# Side-chain recognition between a minibinder and a phosphopantetheine-binding protein

The target was a phosphopantetheine-binding protein from Haliscomenobacter.

Target sequence: MAKKSKWTAEDRIIELIAWELNIPSSRINPHTDLVDDLYLDSVDKDLLIAKLESQFGVFLNQEQAAKIDTVRDASYFLQQNAA

Starting minibinder: MSKKELRKIMLFFIARLRELISEKKSGKSSEAAEKEIEEVGAKFEKALDKSNGNDPEVEAEFEEVMSQ

Computed backbone of the complex, before any changes:
């Protein structure tokens, strides 16, 4: 069996979302929109982002969080704020 | 999201608030730090509201931290 690479931040985020929403991780990719594709309301989106902050040990300000639409957006800002 | 997960999120944000307020007490306050205290506090309250506001130990810790 060939192992290509270790888990990326995007891979971790996809698995966390899949687990939280109880859906197959194969339904989620970096372009998946949290609202339009996963049907989260604003409160549930904010709480999902808060869960990601907790899991990554980082804090996003309101300006950064407001720019998160897709999984890739979340990955970008969570990695940007990781020390 | 389960009540157990929400409690973990709330405790995570309380820990951040404690750090920020400790820095404020040591004279390292700034306008950006005050804004961050407000934003993290709002995240805590959103998680508490989702958990039906029924975690008196976490609420007491939040109030203790915010009263400093």
């Amino acid at each position: 069996m060939a192992k290509k690479s270790k888990w990326t931040a995007e891979d971790r985020i996809i698995e966390l979302i899949a687990w939280e929403l109880n859906i197959p991780s194969s339904r989620i990719n970096p372009h998946t929109d949290l609202v339009d594709d996963l049907y989260l309301d604003s409160v549930d989106k904010d709480l999902l982002i808060a869960k990601l902050e907790s899991q990554f040990g980082v804090f996003l300000n309101q300006e950064q969080a407001a720019k998160i639409d897709t999984v890739r957006d979340a990955s970008y800002f969570l990695q940007q704020n990781a020390a | 999201m389960s009540k157990k997960e929400l409690r973990k999120i709330m405790l995570f944000f309380i820990a951040r608030l404690r750090e920020l307020i400790s820095e404020k007490k040591s004279g390292k306050s700034s306008e950006a730090a005050e804004k961050e205290i407000e934003e993290v506090g709002a995240k805590f309250e959103k998680a508490l509201d989702k958990s039906n506001g029924n975690d008196p130990e976490v609420e007491a810790e939040f109030e203790e931290v915010m009263s400093q």

All structures were computer models of the complex, and all binding outcomes were predicted from them rather than measured.

## The aromatic pair on helix 1

Trial 1 made the binder edits F12Y, E36K and A47I. F12 had rested against the target's E53, S54, G57 and F59, while E36 grazed target F59 and A47 grazed target L47. The variant was expected to be a far weaker binder. Y12 hydrogen-bonded to the target backbone at G57 and V58, but both it and binder R16 lost F59. The new bonds may have been poor compensation for that packing.

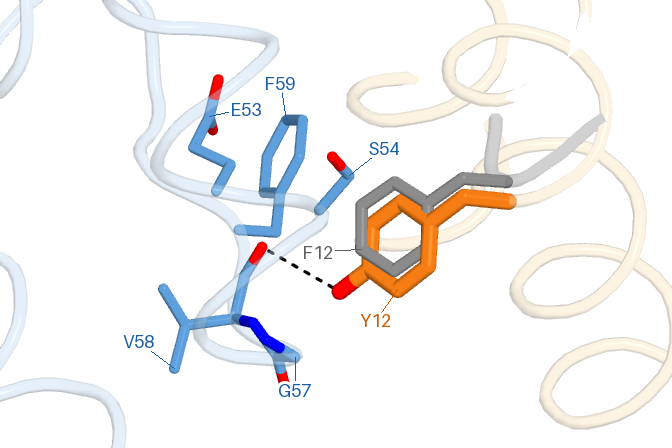
F12Y beside target E53, S54, G57, V58 and F59, with the old side chain gray, the new one orange and target residues blue. Each close-up shows one of several predicted models, with close polar atoms joined by dashes; the description keeps to bonds found in a majority of the models.

Trial 2 combined F12W, F13Y and R16Q. Like F12, the binder's F13 and R16 had touched target F59, with F13 also reaching A50 and E53. These edits were expected to reduce affinity sharply. The binder shifted, Y13 hydrogen-bonded to target D46, and W12 only brushed target Q62 and A65. Changing all three neighbors probably dismantled the grip on F59.

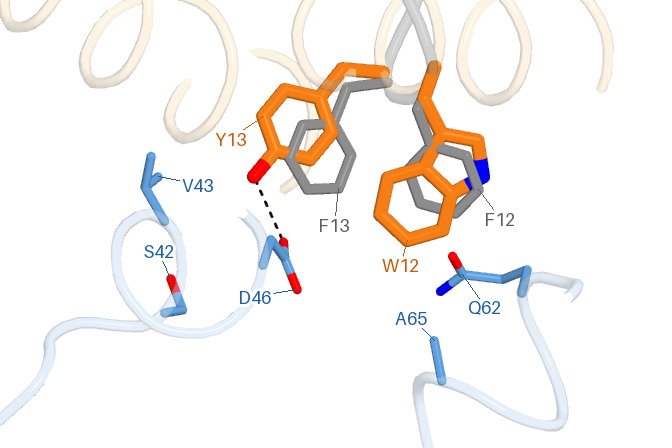
F12W and F13Y near target D46, Q62 and A65, with the old binder laid onto the new pose.

## Polar contacts and the edges of the interface

Trial 3 introduced K8S, E36Q, E39I and K46R. Binder K8 and E36 had been marginal contacts, but E39 had hydrogen-bonded to the backbone of target Q62, and K46 had formed a salt bridge with target D46. Much weaker binding was expected. No reliable placement emerged, and isoleucine's inability to make the side-chain hydrogen bond was one possible cause.

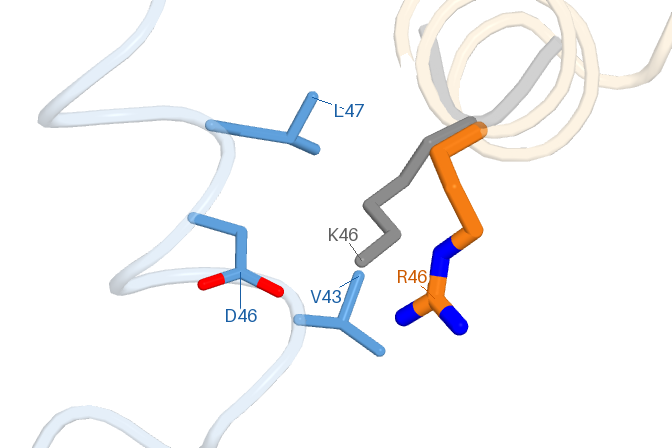
K46R near target V43, D46 and L47, with the variant laid onto the earlier pose.

Trial 4 tested M1F, E5R, L6M and E39L. Binder M1 had lain against target E20, L47 and K51, E5 near K51 and Q55, L6 against L47, and E39 against Q62. The edits were expected to lower affinity greatly. The complex was too uncertain to read, though arginine might have repelled target K51.

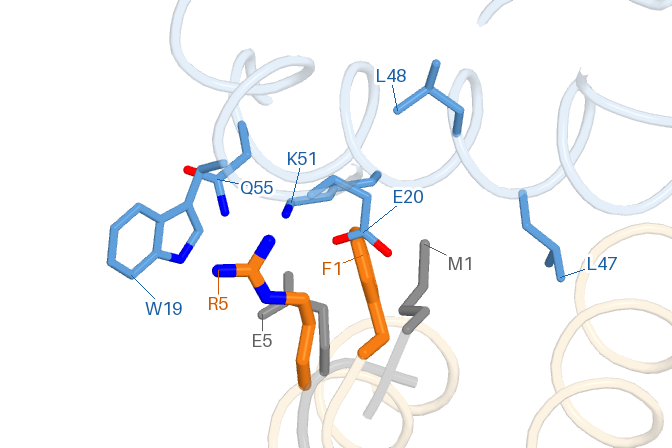
M1F and E5R near target E20, L47, K51 and Q55, with the variant laid onto the earlier pose.

Trial 5 brought together E5L, R16K and A47E. Binder E5 had skimmed target K51 and Q55, R16 had leaned on F59, and A47 had just reached L47. A far weaker binder was expected, and its position was unresolved. Burying a glutamate beside the target's leucine could have been costly.

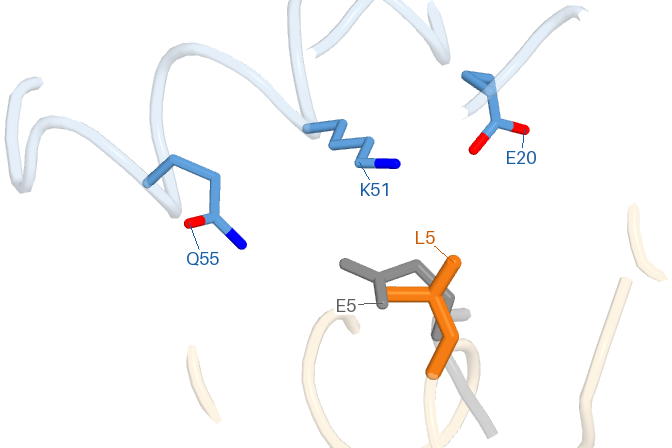
E5L near target E20, K51 and Q55, with the variant laid onto the earlier pose.

## The surface around target F59 and L47

Trial 6 applied F12I, F13Y and E39L, replacing the binder's two rings against target F59 and its hydrogen bond to target Q62. A steep fall in affinity was expected. The binder docked differently, with Y13 bonded to target D46 and neither I12 nor L39 in steady contact. Branched isoleucine was probably a poor substitute for a flat ring.

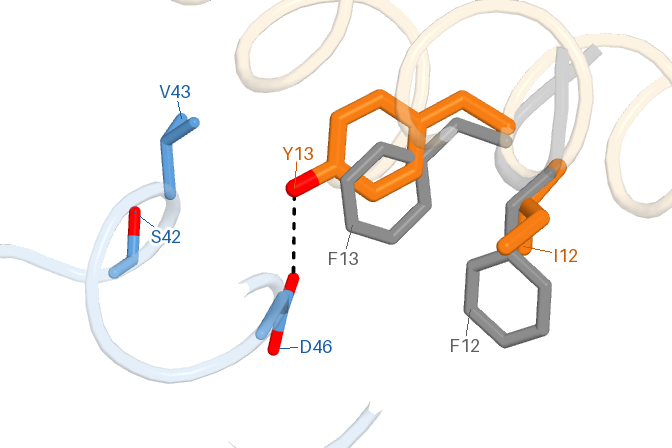
F13Y and F12I near target S42, V43 and D46, with the old binder laid onto the new pose.

Trial 7 made E5K, I9Y and R16A. Binder I9 had pressed against target K51, with E5 close by, and R16 had contacted target F59. This variant was expected to bind much more weakly. It had no dependable orientation, perhaps because lysine faced a like charge while alanine gave up the reach of arginine.

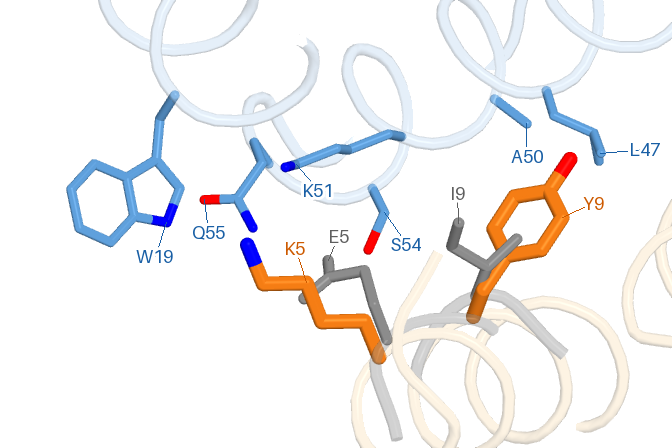
I9Y and E5K near target A50, K51, S54 and Q55, with the variant laid onto the earlier pose.

Trial 8 combined M1H, F13W, E36W and K46V. Binder M1 and K46 had both touched target L47, while F13 and, faintly, E36 had touched target F59. The set was expected to reduce affinity severely. No convincing complex formed, and two bulky tryptophans may have crowded the same patch.

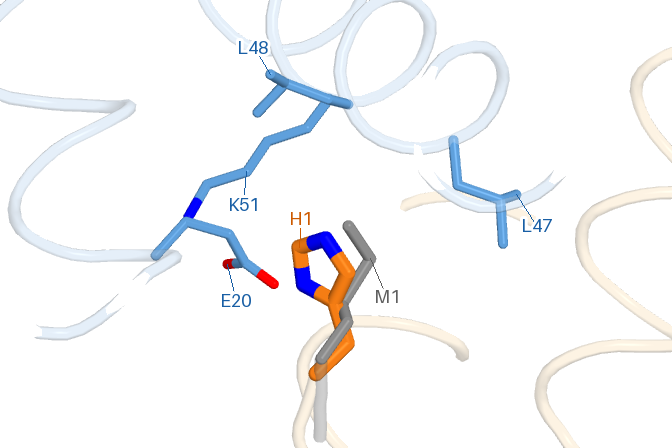
M1H near target E20, L47, L48 and K51, with the variant laid onto the earlier pose.

Trial 9 introduced M1F, R16M and K46R, at binder positions that had contacted target L47, F59 and D46, respectively. The result was expected to be a far weaker binder. Its placement was uncertain, so contacts offered no explanation. Similar hydrophobicity or charge apparently did not guarantee a similar fit.

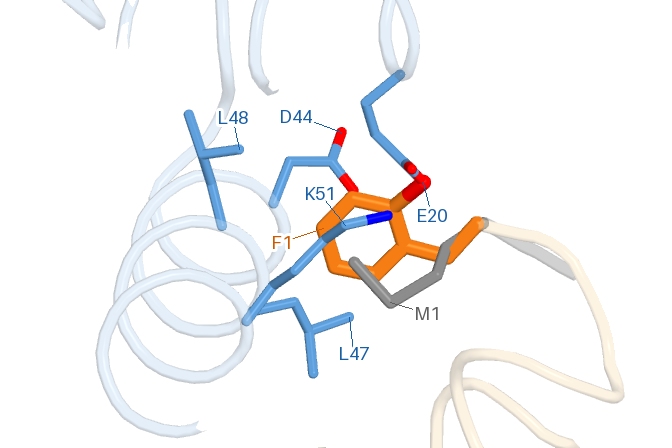
M1F near target E20, D44, L47, L48 and K51.

Trial 10 tested K46L, K50A and N52G. Binder K46 and K50 had formed salt bridges with target D46 and D44, respectively, and both had touched target L47. Binder N52 had made no steady contact. These edits were expected to enhance affinity, and all three were carried forward as the best design so far.

Both salt bridges disappeared, but L46 nestled against target D46 and L47, binder A50 kept contact with L47, and binder K43 packed against target E53. Exposed salt bridges often contribute little because water competes for the charges, so nonpolar cover may have suited L47 better. Glycine could also have eased the binder's loop, and no edit was isolated.

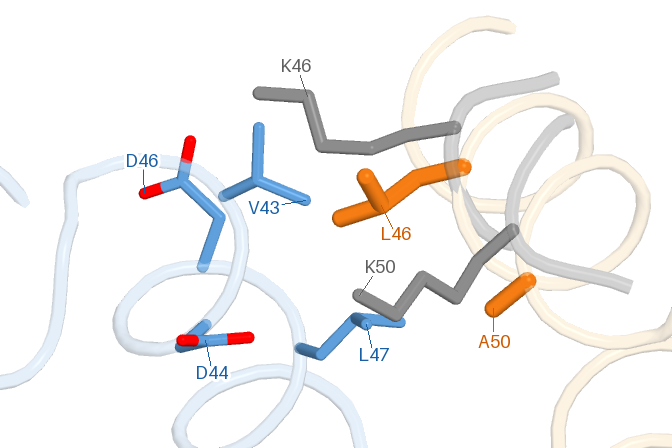
K46L and K50A beside target V43, D44, D46 and L47.

## Position 13 and target E53

Trial 11 made F12R, F13L and E39Q. The binder's phenylalanines had both touched target E53 and F59, and E39 had bonded to target Q62. Against the best design so far, a large loss of affinity was expected. The model settled on no clear arrangement, plausibly because both aromatic surfaces were gone.

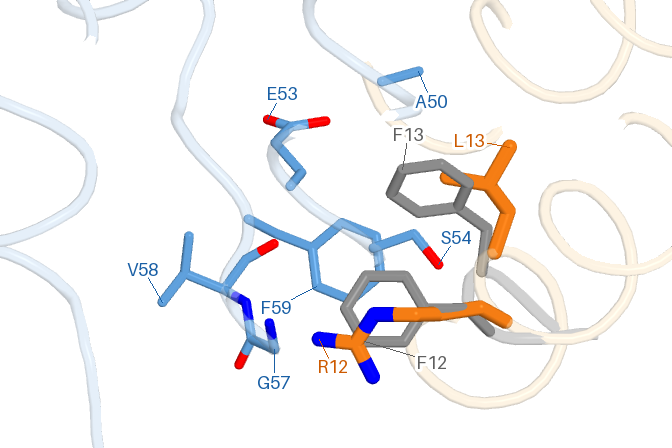
F12R and F13L near target A50, E53, S54, G57 and F59.

Trial 12 combined F13Y, E38D and E45M. Binder F13 had contacted target A50, E53 and F59, whereas the other two had no lasting contact. Affinity was expected to stay about the same, and the edits were not kept. Y13 retained target A50 and F59 and hydrogen-bonded to E53, while binder K43 lost its packing there. Tyrosine thus seemed tolerable here, with F12 intact.

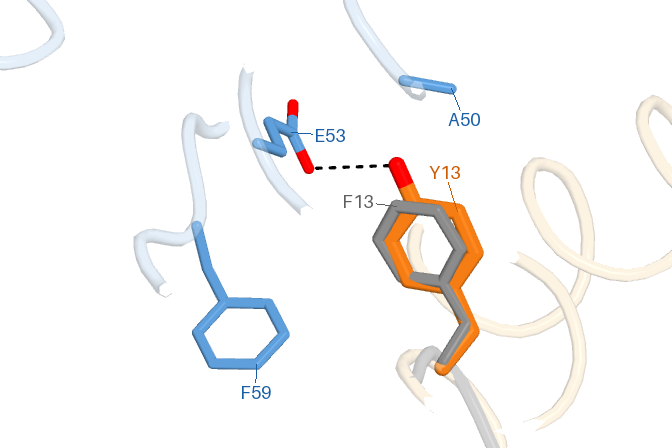
F13Y beside target A50, E53 and F59.

Trial 13 joined F13Y to K8E, S30V and F62Y. Binder F13 had again sat against target A50, E53 and F59, K8 had brushed target S54, and the others had made no steady contact. This variant was expected to be a stronger binder and became the best design so far, with all four edits retained.

Y13 bonded to target E53, and binder I9 reached target A50, but both had also happened in trial 12. E8 still only brushed target S54, and V30 and Y62 stayed off the interface. The contacts did not explain the gain, which may have come from charge or folding effects of the accompanying edits.

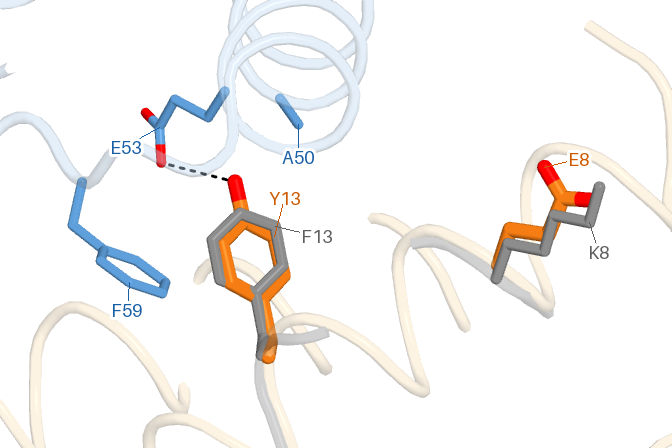
F13Y and K8E, with target A50, E53 and F59.

## The two contact helices and their surroundings

Trial 14 introduced F12L, Y13M, K43R and L46H. The binder's rings had covered target F59, K43 had engaged target E53 and the L60 backbone, and L46 had touched target D46 and L47. The edits were expected to weaken binding greatly. No trustworthy complex emerged, suggesting that hydrophobicity alone might not replace the rings, although helix 2 had changed too.

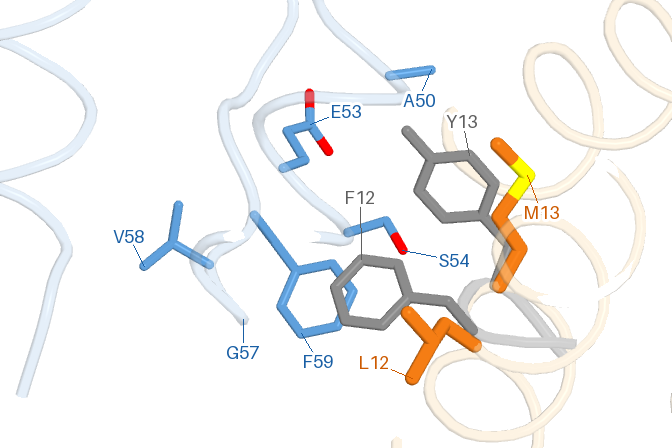
F12L and Y13M near target E53, S54 and F59, with the variant laid onto the earlier pose.

Trial 15 tested E5D, I9A, F12H and R16K. Binder E5 had by then formed a salt bridge with target K51, I9 had touched target A50 and K51, and F12 and R16 had flanked target F59. A much weaker binder was expected. D5 kept the bridge, but A9 lost K51, K16 disengaged, and H12 left F59 while bonding to the target's V58 backbone. As in trial 1, a backbone bond seemed not to repay lost packing.

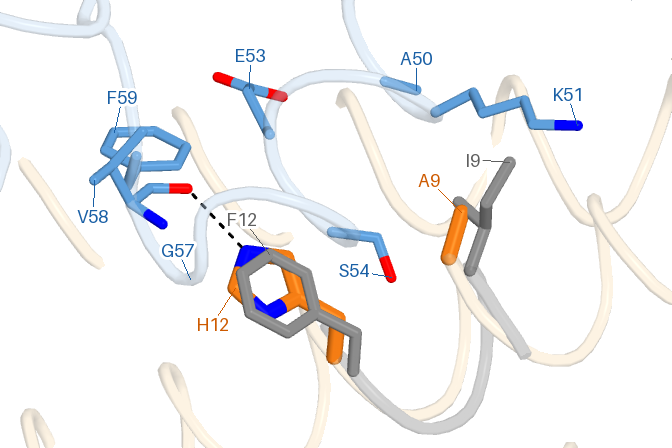
F12H and I9A beside target A50, K51, E53, V58 and F59.

Trial 16 made M1W, F12H, R16W and A50W. Binder M1 and A50 had touched target L47, and F12 and R16 had touched target F59. Affinity was expected to drop heavily. The binder could not be placed with confidence, possibly because three tryptophans obstructed close approach.

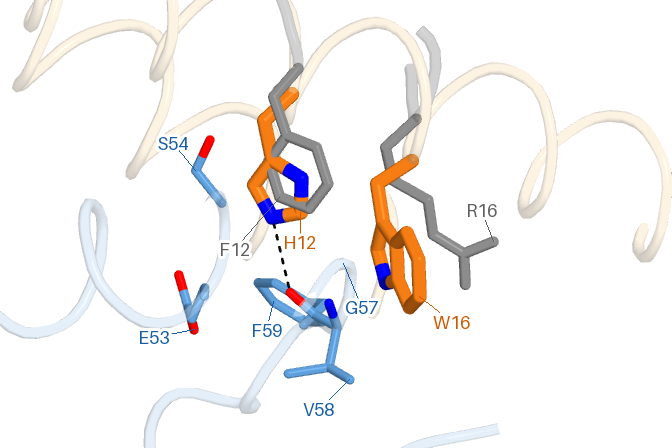
F12H and R16W near target E53, S54, G57, V58 and F59.

Trial 17 applied R7T, L11F and E19Q, at binder positions with no steady target contact. Essentially unchanged affinity was expected, and the edits were set aside. The new side chains also stayed clear of the target, which probably explained their small effect.

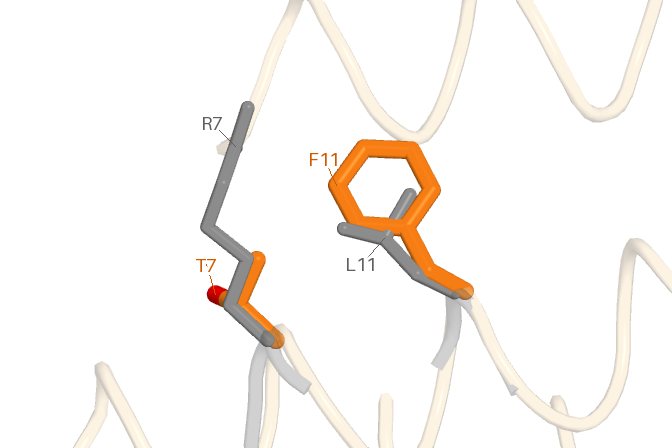
R7T and L11F, with no target residue close enough to be drawn.

## The whole interface

The best design overall came from trial 13. It carried K8E, F13Y, S30V, K46L, K50A, N52G and F62Y, had a confidently modeled interface, and was expected to be a stronger binder than the starting design.

Final minibinder: MSKKELREIMLFYIARLRELISEKKSGKSVEAAEKEIEEVGAKFELALDASGGNDPEVEAEYEEVMSQ

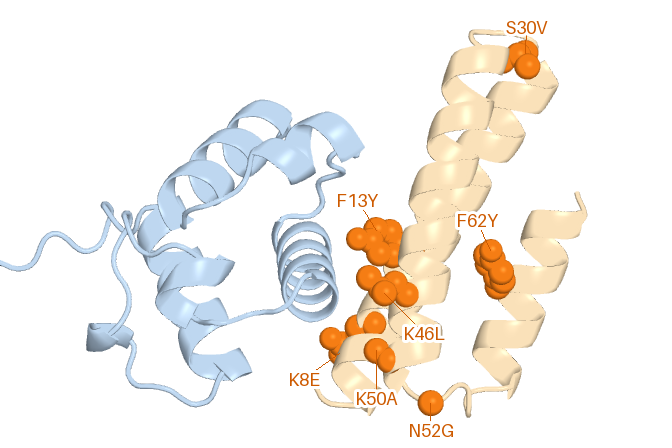
The final complex, with the target pale blue, the binder pale orange and side chains that differ from the start as orange spheres.

The predictions favored an aromatic pair against target E53 and F59: phenylalanine at binder position 12 and phenylalanine or tyrosine at 13, supported by R16. Around target L47, they favored nonpolar contacts from binder M1, L46 and A50, with I9 against target A50 and K51. The retained polar links joined binder E5 to target K51, binder K43 to target E53 and the L60 backbone, and binder E39 to the target's Q62 backbone.

The predictions disfavored variants that replaced binder M1, E5, F12, R16 or E39, or added tryptophan at the interface. Because every trial combined edits, these were patterns rather than verdicts on single residues. Overall, the models favored preserving close packing on target F59 and L47 over trading it for extra polar bonds.